The target is a Thermoproteaceae protein annotated as a predicted redox protein and regulator of disulfide bond formation; the sequence here may be one domain of it. Its binding site is a largely helical surface that mixes nonpolar and charged side chains.

Target sequence: MEVYKTIKISGAHCLSPIELKRAIDEVPVGGILEVLTNDACARDDIPAWCRFTKNQLLSFEEVGDGWMRFLIRRTR

The binder is a nanobody (VHH) that starts as: EVQLVESGGGVVQPGGSLRLSCAASGFTLSGSEMYWYRQAAGIERELIASIISHHFTMYVDSVKGRFTISRDNSENTMYLQMNSLRAEDTGLYYCAKIKGPLFEVPPLPADLLYWGQGTLVTVSS

Co-folded model of the target and the binder:
């Protein structure tokens, strides 16, 4: 899977739907957004955002020290 | 047993307001991925709003700015505040809870949700 765009977000606050929308809007339809984050909220929020927006969550993995990696395909 | 009971529907004039309630039992509503759907006559249920946390709420464009989803954890109840109601908002309103932790891809299938029985909202002059 070739990643079109990577965002890395570190912080003590929960990632917002607006931030996710900004990132995915830069990715062409069919392209893949990679999100690297240590925001604990993202574990539930990113999959829920994908379900709501109908974007495809391709993979999720915990990569150590509280960091997580999400791969999201833009479907629309 | 997971149960969801909607209430607060009724007849209201265009431009009016209603607050819907979704009383939950069999699980802790706080931290659960929760949804509001609506269904107009002859149309499939439409996802309109969701709440995952108090800082993570999402709305479809047709209700954004008019509807507000919230919850009261002490009452184990989710709410939908509906303002500036329009005729096209008429329909049966359902709350829904996702079944378990899901890594499913969109769209969210209806059989992966627990549903309430619905509460009717009629917007007419």
């Amino acid at each position: 899977m070739e990643v079109y765009k990577t965002i890395k977000i570190s912080g003590a606050h929960c990632l917002s739907p607006i931030e996710l929308k900004r990132a995915i809007d830069e990715v062409p339809v069919g392209g893949i957004l990679e999100v690297l984050t240590n925001d604990a909220c993202a574990r539930d929020d990113i999959p829920a955002w994908c379900r709501f927006t109908k974007n495809q969550l391709l993979s999720f993995e915990e990569v150590g020290d509280g960091w997580m990696r999400f791969l999201i395909r833009r479907t629309r | 047993e997971v149960q969801l009971v909607e209430s607060g529907g009724g007849v209201v004039q265009p431009g009016g307001s209603l607050r819907l309630s979704c009383a939950a039992s069999g699980f802790t509503l706080s931290g659960s991925e929760m949804y509001w759907y609506r269904q107009a006559a002859g149309i499939e249920r439409e996802l309109i709003a969701s709440i995952i946390s108090h800082h993570f709420t999402m709305y479809v464009d047709s209700v954004k700015g008019r509807f507000t989803i919230s919850r009261d954890n002490s009452e184990n109840t989710m709410y939908l505040q509906m303002n500036s109601l329009r005729a096209e908002d008429t329909g049966l309103y359902y709350c829904a809870k996702i079944k378990g932790p899901l890594f499913e891809v969109p769209p969210l299938p209806a059989d992966l949700l627990y549903w309430g029985q619905g509460t009717l909202v009629t917007v007419s002059s």

Numbering runs sequentially along each chain, with no antibody scheme. At the start, the binder's CDR2 loop covers target P17, D45, A48, W49 and F52, while E33 in its CDR1 forms a salt bridge with target R51, which CDR3 also touches. The structures are computed, so every effect on binding is a prediction, not a measurement. All mutations are in the binder, and each design is made from and compared with the baseline, the best design so far.

Binder F56 rests against target S16, P17, L20, D45 and W49, binder I98 against target R51, and binder V105 against target Q56. Does F56L/I98T/V105I strengthen the hold on the target?

No, predicted binding gets much weaker. No reliable pose emerges, so contacts cannot show which mutation is responsible. The starting design remains the baseline.

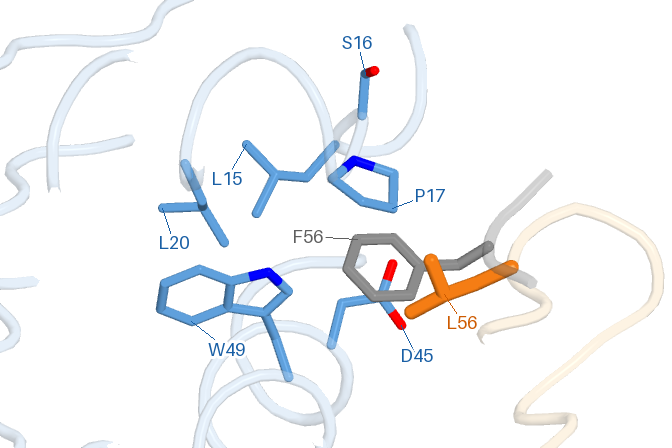
F56L is shown with the old side chain in gray, the new one in orange, and target L15, S16, P17, L20, D45 and W49 in blue. These views use one predicted model apiece and draw its polar contacts as dashes; the description keeps to bonds found in a majority of the models.

Binder I52, in CDR2, touches target D44 and A48. In CDR3, E104 only grazes target R51, and P109 has no steady partner. With I52V/E104R/P109G, would the complex be more or less stable?

Far more stable, by prediction, and this design becomes the baseline. Binder V52 keeps the old contacts and adds target D45, while neighboring S53 now meets target C41 and makes a backbone hydrogen bond to D45. Binder R104 and G109 make no lasting contact, and P106 leaves target K54. The smaller valine may let CDR2 settle closer, though its effect is not isolated.

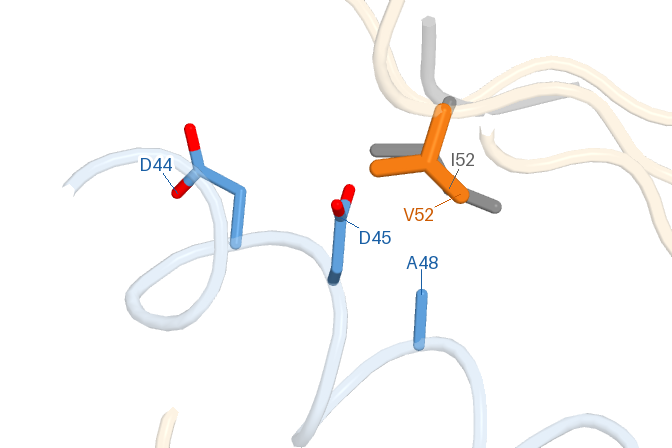
I52V is shown beside target D44, D45 and A48.

Binder V52 now lies against target D44, D45 and A48, and F103 in CDR3 lies on the target's strand residues L57, S59 and F60. What would you anticipate from V52I/F103R?

A large predicted decline. Binder I52 touches only target A48, binder S53 loses its C41 contact and backbone bond to D45, and binder M58 leaves A48. The new arginine sits near target R43. Crowding in CDR2 and repulsion between positive charges are both plausible costs.

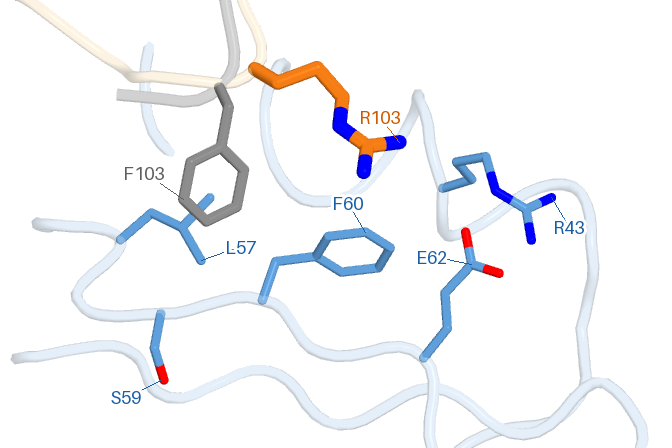
F103R is shown with target R43, L57, S59, F60 and E62.

Binder F56 fills the patch around target L15, P17, L20 and W49, binder I98 leans on target R51, and binder F103 covers the strand. Does F56M/I98L/F103I undermine what the baseline does well?

Yes, predicted binding falls sharply, and the binder cannot be placed with confidence. All the replacements are hydrophobic, which suggests that shape matters as well as greasiness somewhere among these positions.

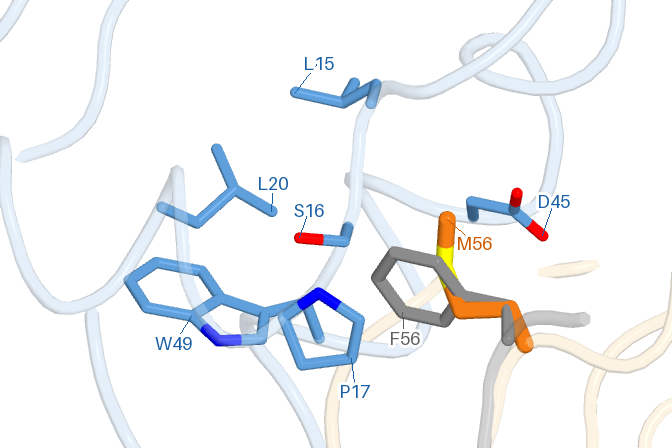
F56M, laid onto the baseline's pose, is shown with target L15, S16, P17, L20, D45 and W49.

I98Q/F103L changes only CDR3, at the residues that meet target R51 and the strand from L57 to F60. Would binding suffer?

Yes, it is predicted to suffer badly. Binder Q98 has no steady partner, and L103 merely brushes target P47. In CDR2, V52 and S53 lose their packing against target D45 and C41. Losing nonpolar cover in one loop may loosen the other too.

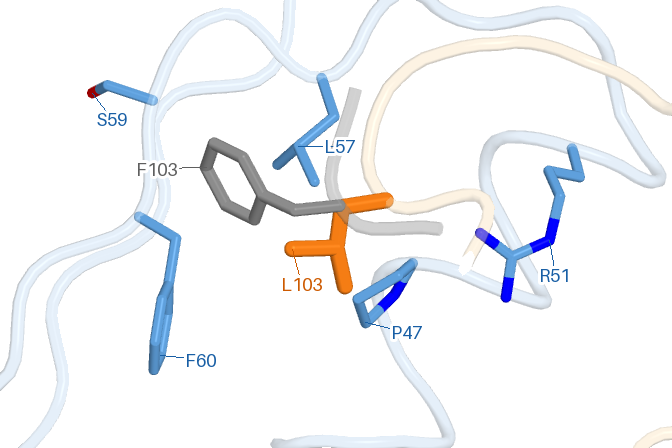
F103L is shown with target P47, R51, L57, S59 and F60.

In CDR2, S50 touches target F52, and M58 reaches across target P17, A48, W49 and F52. Does S50A/M58I tighten the binder's grip?

No, modeled binding gets weaker. Binder A50 still meets target F52, but I58 keeps only target W49 and F52. The shorter, branched isoleucine probably lacks methionine's reach, although the lost serine hydroxyl could also matter.

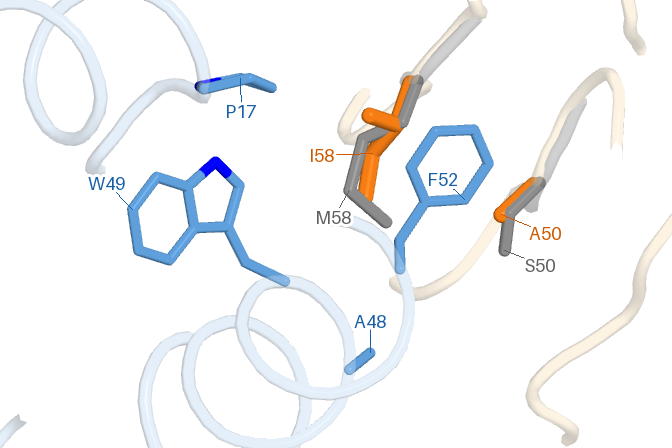
M58I and S50A are shown with target P17, A48, W49 and F52.

Binder Y35, in CDR1, lightly touches target R51 and F52, close to the surface that binder M58 covers. Would Y35R/M58Y make the complex more or less stable?

Much less stable, in the prediction. There is no dependable pose to inspect, but an arginine near target R51 could be repelled, and a rigid ring may not fit where flexible methionine does.

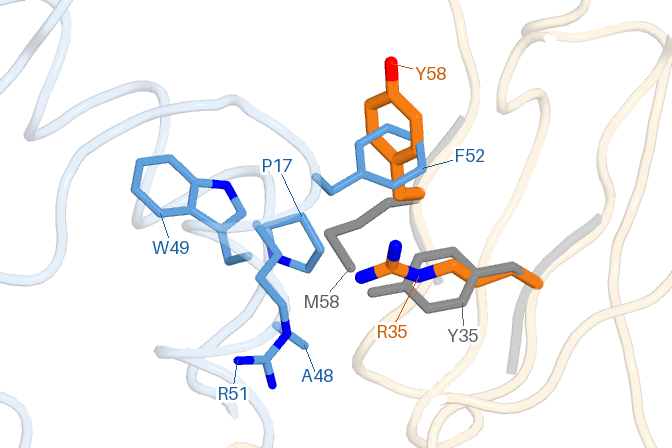
M58Y and Y35R, laid onto the baseline's pose, are shown with target P17, A48, W49, R51 and F52.

Binder F56 has target D45 among its mostly nonpolar neighbors, while binder F103 rests on target L57, S59 and F60. What outcome would you expect from F56E/F103M?

A steep decline in predicted binding, with no trustworthy pose. Glutamate would bring a negative charge into a greasy patch beside an aspartate, a likely penalty, but its cost cannot be separated from losing the ring at 103.

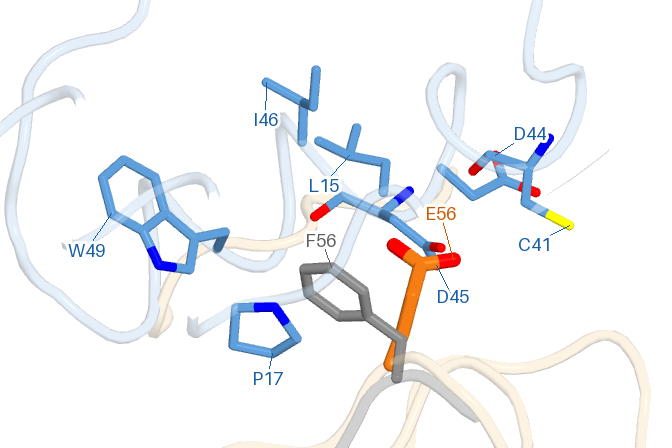
F56E, laid onto the baseline's pose, is shown with target L15, P17, C41, D44, D45, I46 and W49.

Binder Y35 skims target R51 and F52, and binder T57 skims target P17, on which binder F56 sits. Does Y35R/F56Y/T57L erode the baseline's strengths?

Yes, severely, according to the prediction. The binder finds no convincing placement, so the cause stays open. Tyrosine preserves the ring at 56, but alongside the other mutations it gets no clean test.

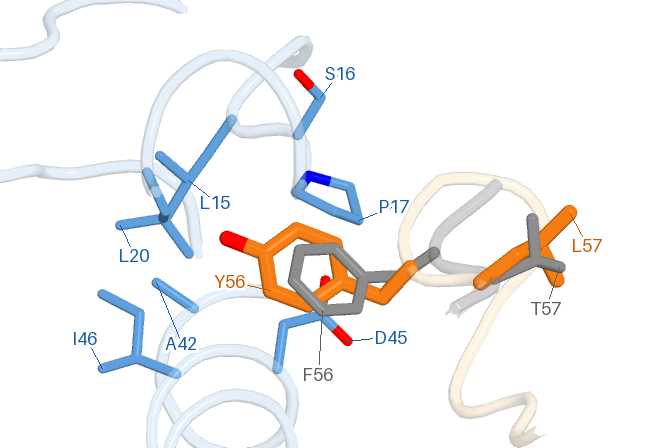
F56Y and T57L, laid onto the baseline's pose, are shown with target L15, S16, P17, L20, A42, D45 and I46.

Binder S53 touches target C41 and hydrogen-bonds to target D45, which also borders binder F56. If S53R/F56I were made, would binding suffer?

Yes, computed binding suffers greatly, and the pose is uncertain. Arginine might seem a good partner for aspartate, but it may be too large for the serine's space, and isoleucine offers less surface than phenylalanine.

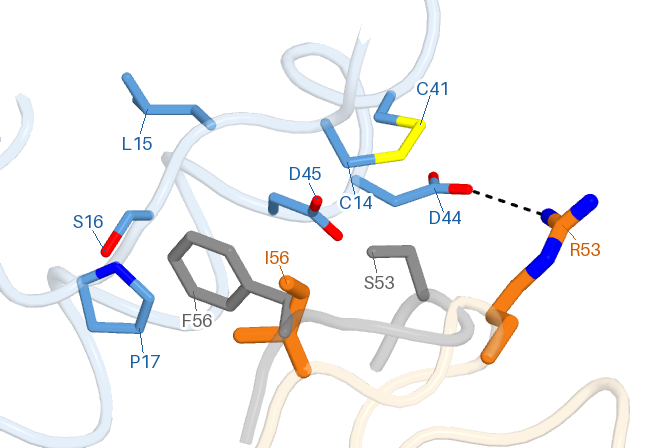
F56I and S53R are shown with target C14, L15, S16, P17, C41, D44 and D45.

Together, binder S53, F56 and M58 span the target from C41 and D45 to P17, W49 and F52. Does S53R/F56I/M58F strengthen their hold?

No, predicted binding is far weaker than the baseline's, again without a reliable pose. Adding a ring at 58 does not rescue the other two mutations.

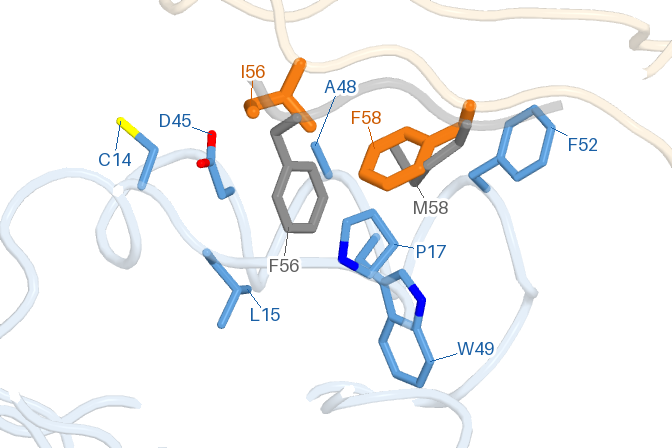
F56I and M58F are shown with target C14, L15, P17, D45, A48, W49 and F52.

Binder F56 contacts target L15, S16, P17, L20, D45 and W49, and binder V105 now contacts target L57. Would F56L/V105I leave the complex more or less stable?

Far less stable, as modeled. Binder L56 reaches only target P17 and D45, and binder V52 and S53 lose packing against target D44, D45 and C41. Binder I105 keeps target L57 and adds R51. The likely reading is that leucine underfills the patch, and the extra CDR3 contact cannot compensate.

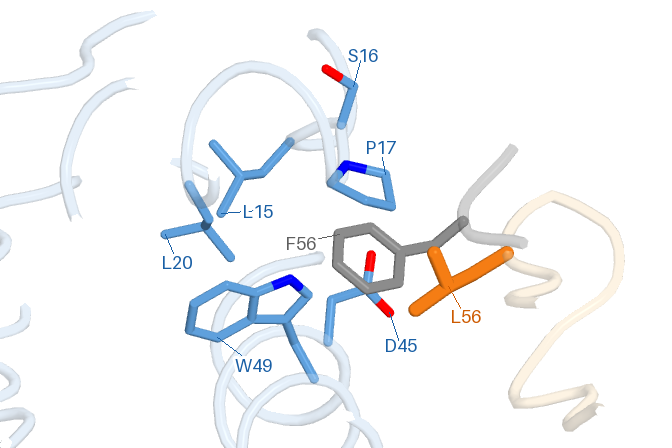
F56L is shown with target L15, S16, P17, L20, D45 and W49.

In the baseline's CDR3, neither R104 nor P106 holds a steady contact with the target. What would you anticipate from R104F/P106T?

A predicted improvement, and this design becomes the baseline. Binder F104 lies against target L57 and S59, and T106 meets target K54. A second ring beside binder F103 plausibly extends the cover over the strand, while removing proline may let the loop adjust. Either mutation could supply the gain.

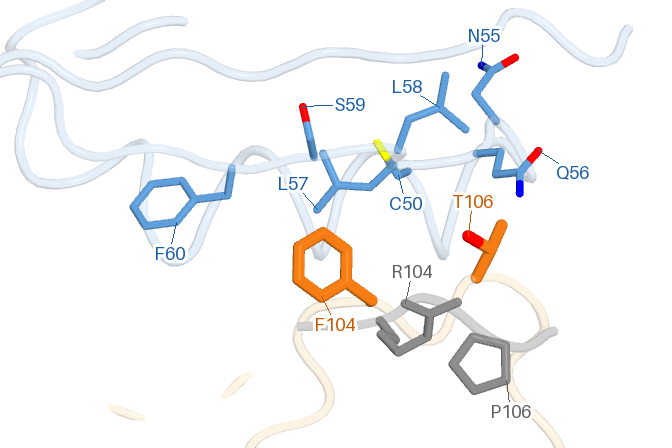
R104F and P106T are shown with target C50, N55, Q56, L57, L58, S59 and F60.

With binder F104 on target L57 and S59, binder T106 on target K54, and binder F56 in its patch around target P17, does F56L/F104Y/T106F undermine the baseline?

Yes, predicted binding is weaker. Binder Y104 meets target L58 and S59, and F106 spreads over target K54, Q56 and T75. However, binder L56 retains only target P17 and D45, while binder V52 leaves D45 and M58 leaves P17. Wider CDR3 contact apparently fails to repay the losses in CDR2.

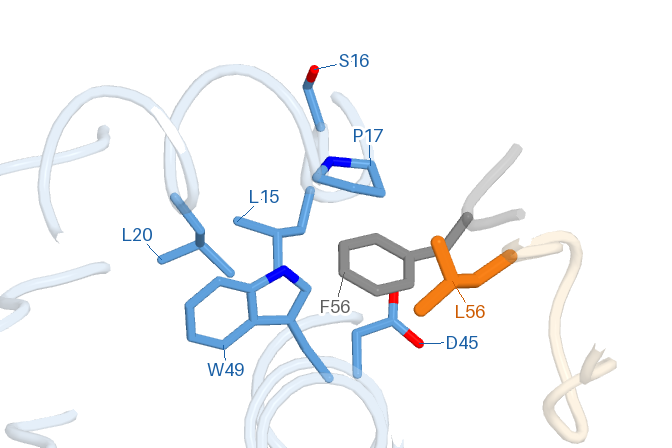
F56L is shown among target L15, S16, P17, L20, D45 and W49.

Binder L102, in CDR3, hydrogen-bonds through its backbone to target R51, and binder F56 stretches from target L15 to W49. Would binding suffer with F56M/L102D?

Yes, heavily, in the prediction. Binder D102 keeps the backbone bond but gains no salt bridge, and M56 touches only target P17 and D45. Binder H55 picks up target C14, binder T106 trades target K54 for R51, and binder F103 loses target F60. An unpaired charge may compound the loss of the ring.

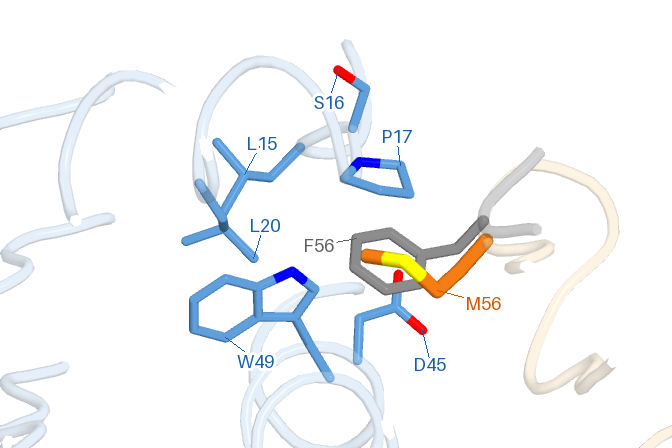
F56M is shown with target L15, S16, P17, L20, D45 and W49.

In this baseline, binder V105 only grazes target R51, while binder F56 covers the patch that includes target L15, L20 and W49. Does F56M/V105L strengthen binding?

No, it is predicted to weaken. Binder L105 remains marginal, and M56 again reaches only target P17 and D45. Binder H55 gains target C14, but V52 loses target D45. With so little changing at 105, the missing ring is the likelier cause.

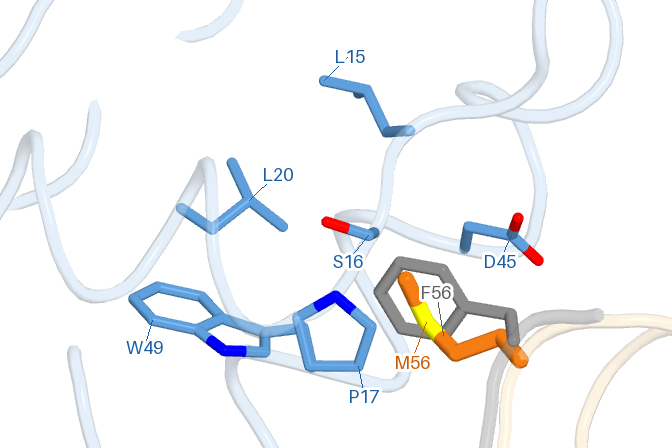
F56M is shown among target L15, S16, P17, L20, D45 and W49.

Binder H54, in CDR2, has no steady partner, nearby F56 occupies its patch, and binder I98 rests on target R51. With H54S/F56M/I98L, would the complex be more or less stable?

About equally stable, by prediction, so the baseline stays. Binder M56 shows the same reduced footprint, but S54 now touches target C41 and hydrogen-bonds to D45. Binder L98 keeps target R51, T106 moves from target K54 to C50 and R51, and V52 loses target D45. The new hydrogen bond may offset the lost ring, though the CDR3 changes could share the credit.

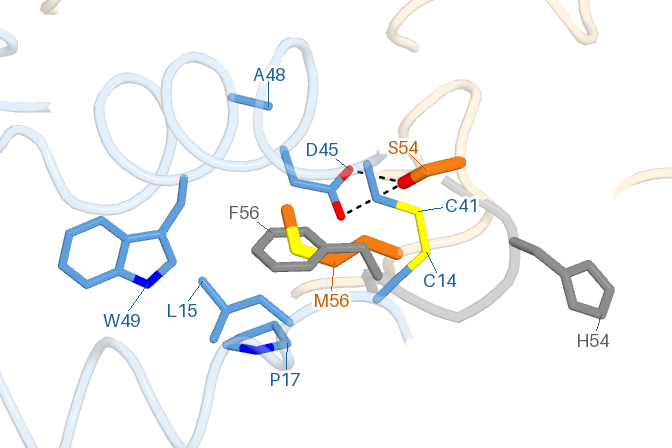
F56M and H54S are shown with target C14, L15, P17, C41, D45, A48 and W49.

Binder F56 lies between acidic target D45 and nonpolar neighbors, and binder F103 now contacts target P47, L57 and F60. What would you expect from F56K/F103L?

A large decline in computed binding. Binder K56 forms a salt bridge with target D45 and a hydrogen bond to the backbone of L15, but gives up packing on the nonpolar patch. Binder L103 keeps the old partners. Binder T106 swaps target K54 for C50, R51 and a hydrogen bond to the L57 backbone, and binder V52 loses target D45. The new polar bonds seem a poor exchange for buried aromatic surface.

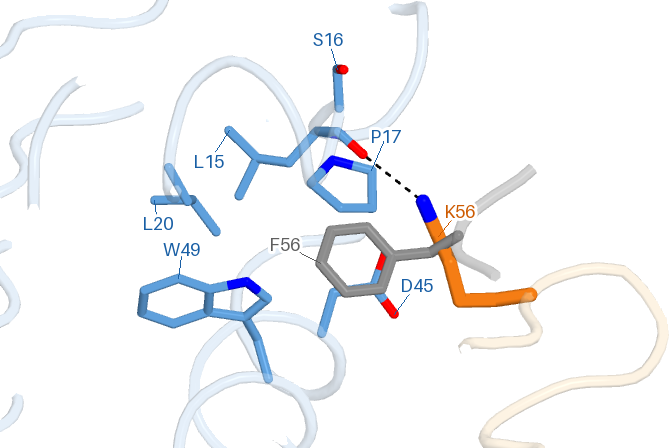
F56K is shown with target L15, S16, P17, L20, D45 and W49.

The best design overall comes from I52V/E104R/P109G followed by R104F/P106T, a net change of I52V/E104F/P106T/P109G. It is predicted to bind far better than the start, with moderate confidence in the modeled interface.

Its sequence is: EVQLVESGGGVVQPGGSLRLSCAASGFTLSGSEMYWYRQAAGIERELIASIVSHHFTMYVDSVKGRFTISRDNSENTMYLQMNSLRAEDTGLYYCAKIKGPLFFVTPLGADLLYWGQGTLVTVSS

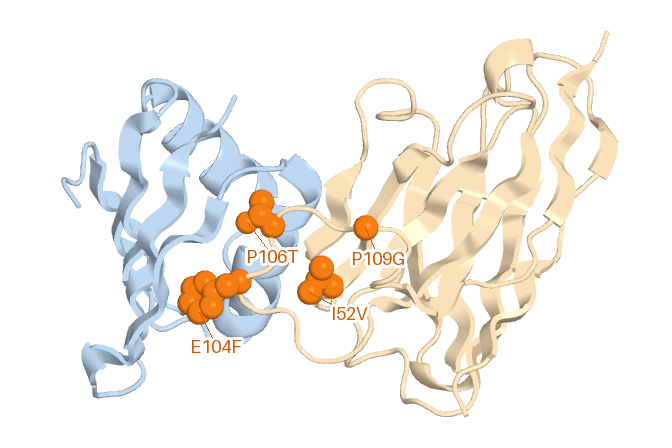
The whole final complex is shown with the target in pale blue, the binder in pale orange, and side chains that differ from the start as orange spheres.

The predictions favor a binder that seats CDR2 closely against the target's helices. Phenylalanine at binder 56 covers target L15, P17, L20 and W49, and no design replacing it comes out ahead, although all carry other mutations and one breaks even. Near target C41 and D45, small residues look best: valine at binder 52, a hydrogen-bonding serine at 53 and possibly another at 54. Methionine at binder 58 supplies the reach from target P17 to F52.

Target R51 is held by a salt bridge from binder E33, a nonpolar side chain at 98 and the backbone at 102. Along the target's strand, the predictions favor phenylalanines at binder 103 and 104, with threonine at 106 beside target K54. They disfavor smaller or charged residues at binder 56 and 103, added bulk at 52 and 53, and positive charge near the target's arginines, with the caution that these lessons come from mutations made in combination.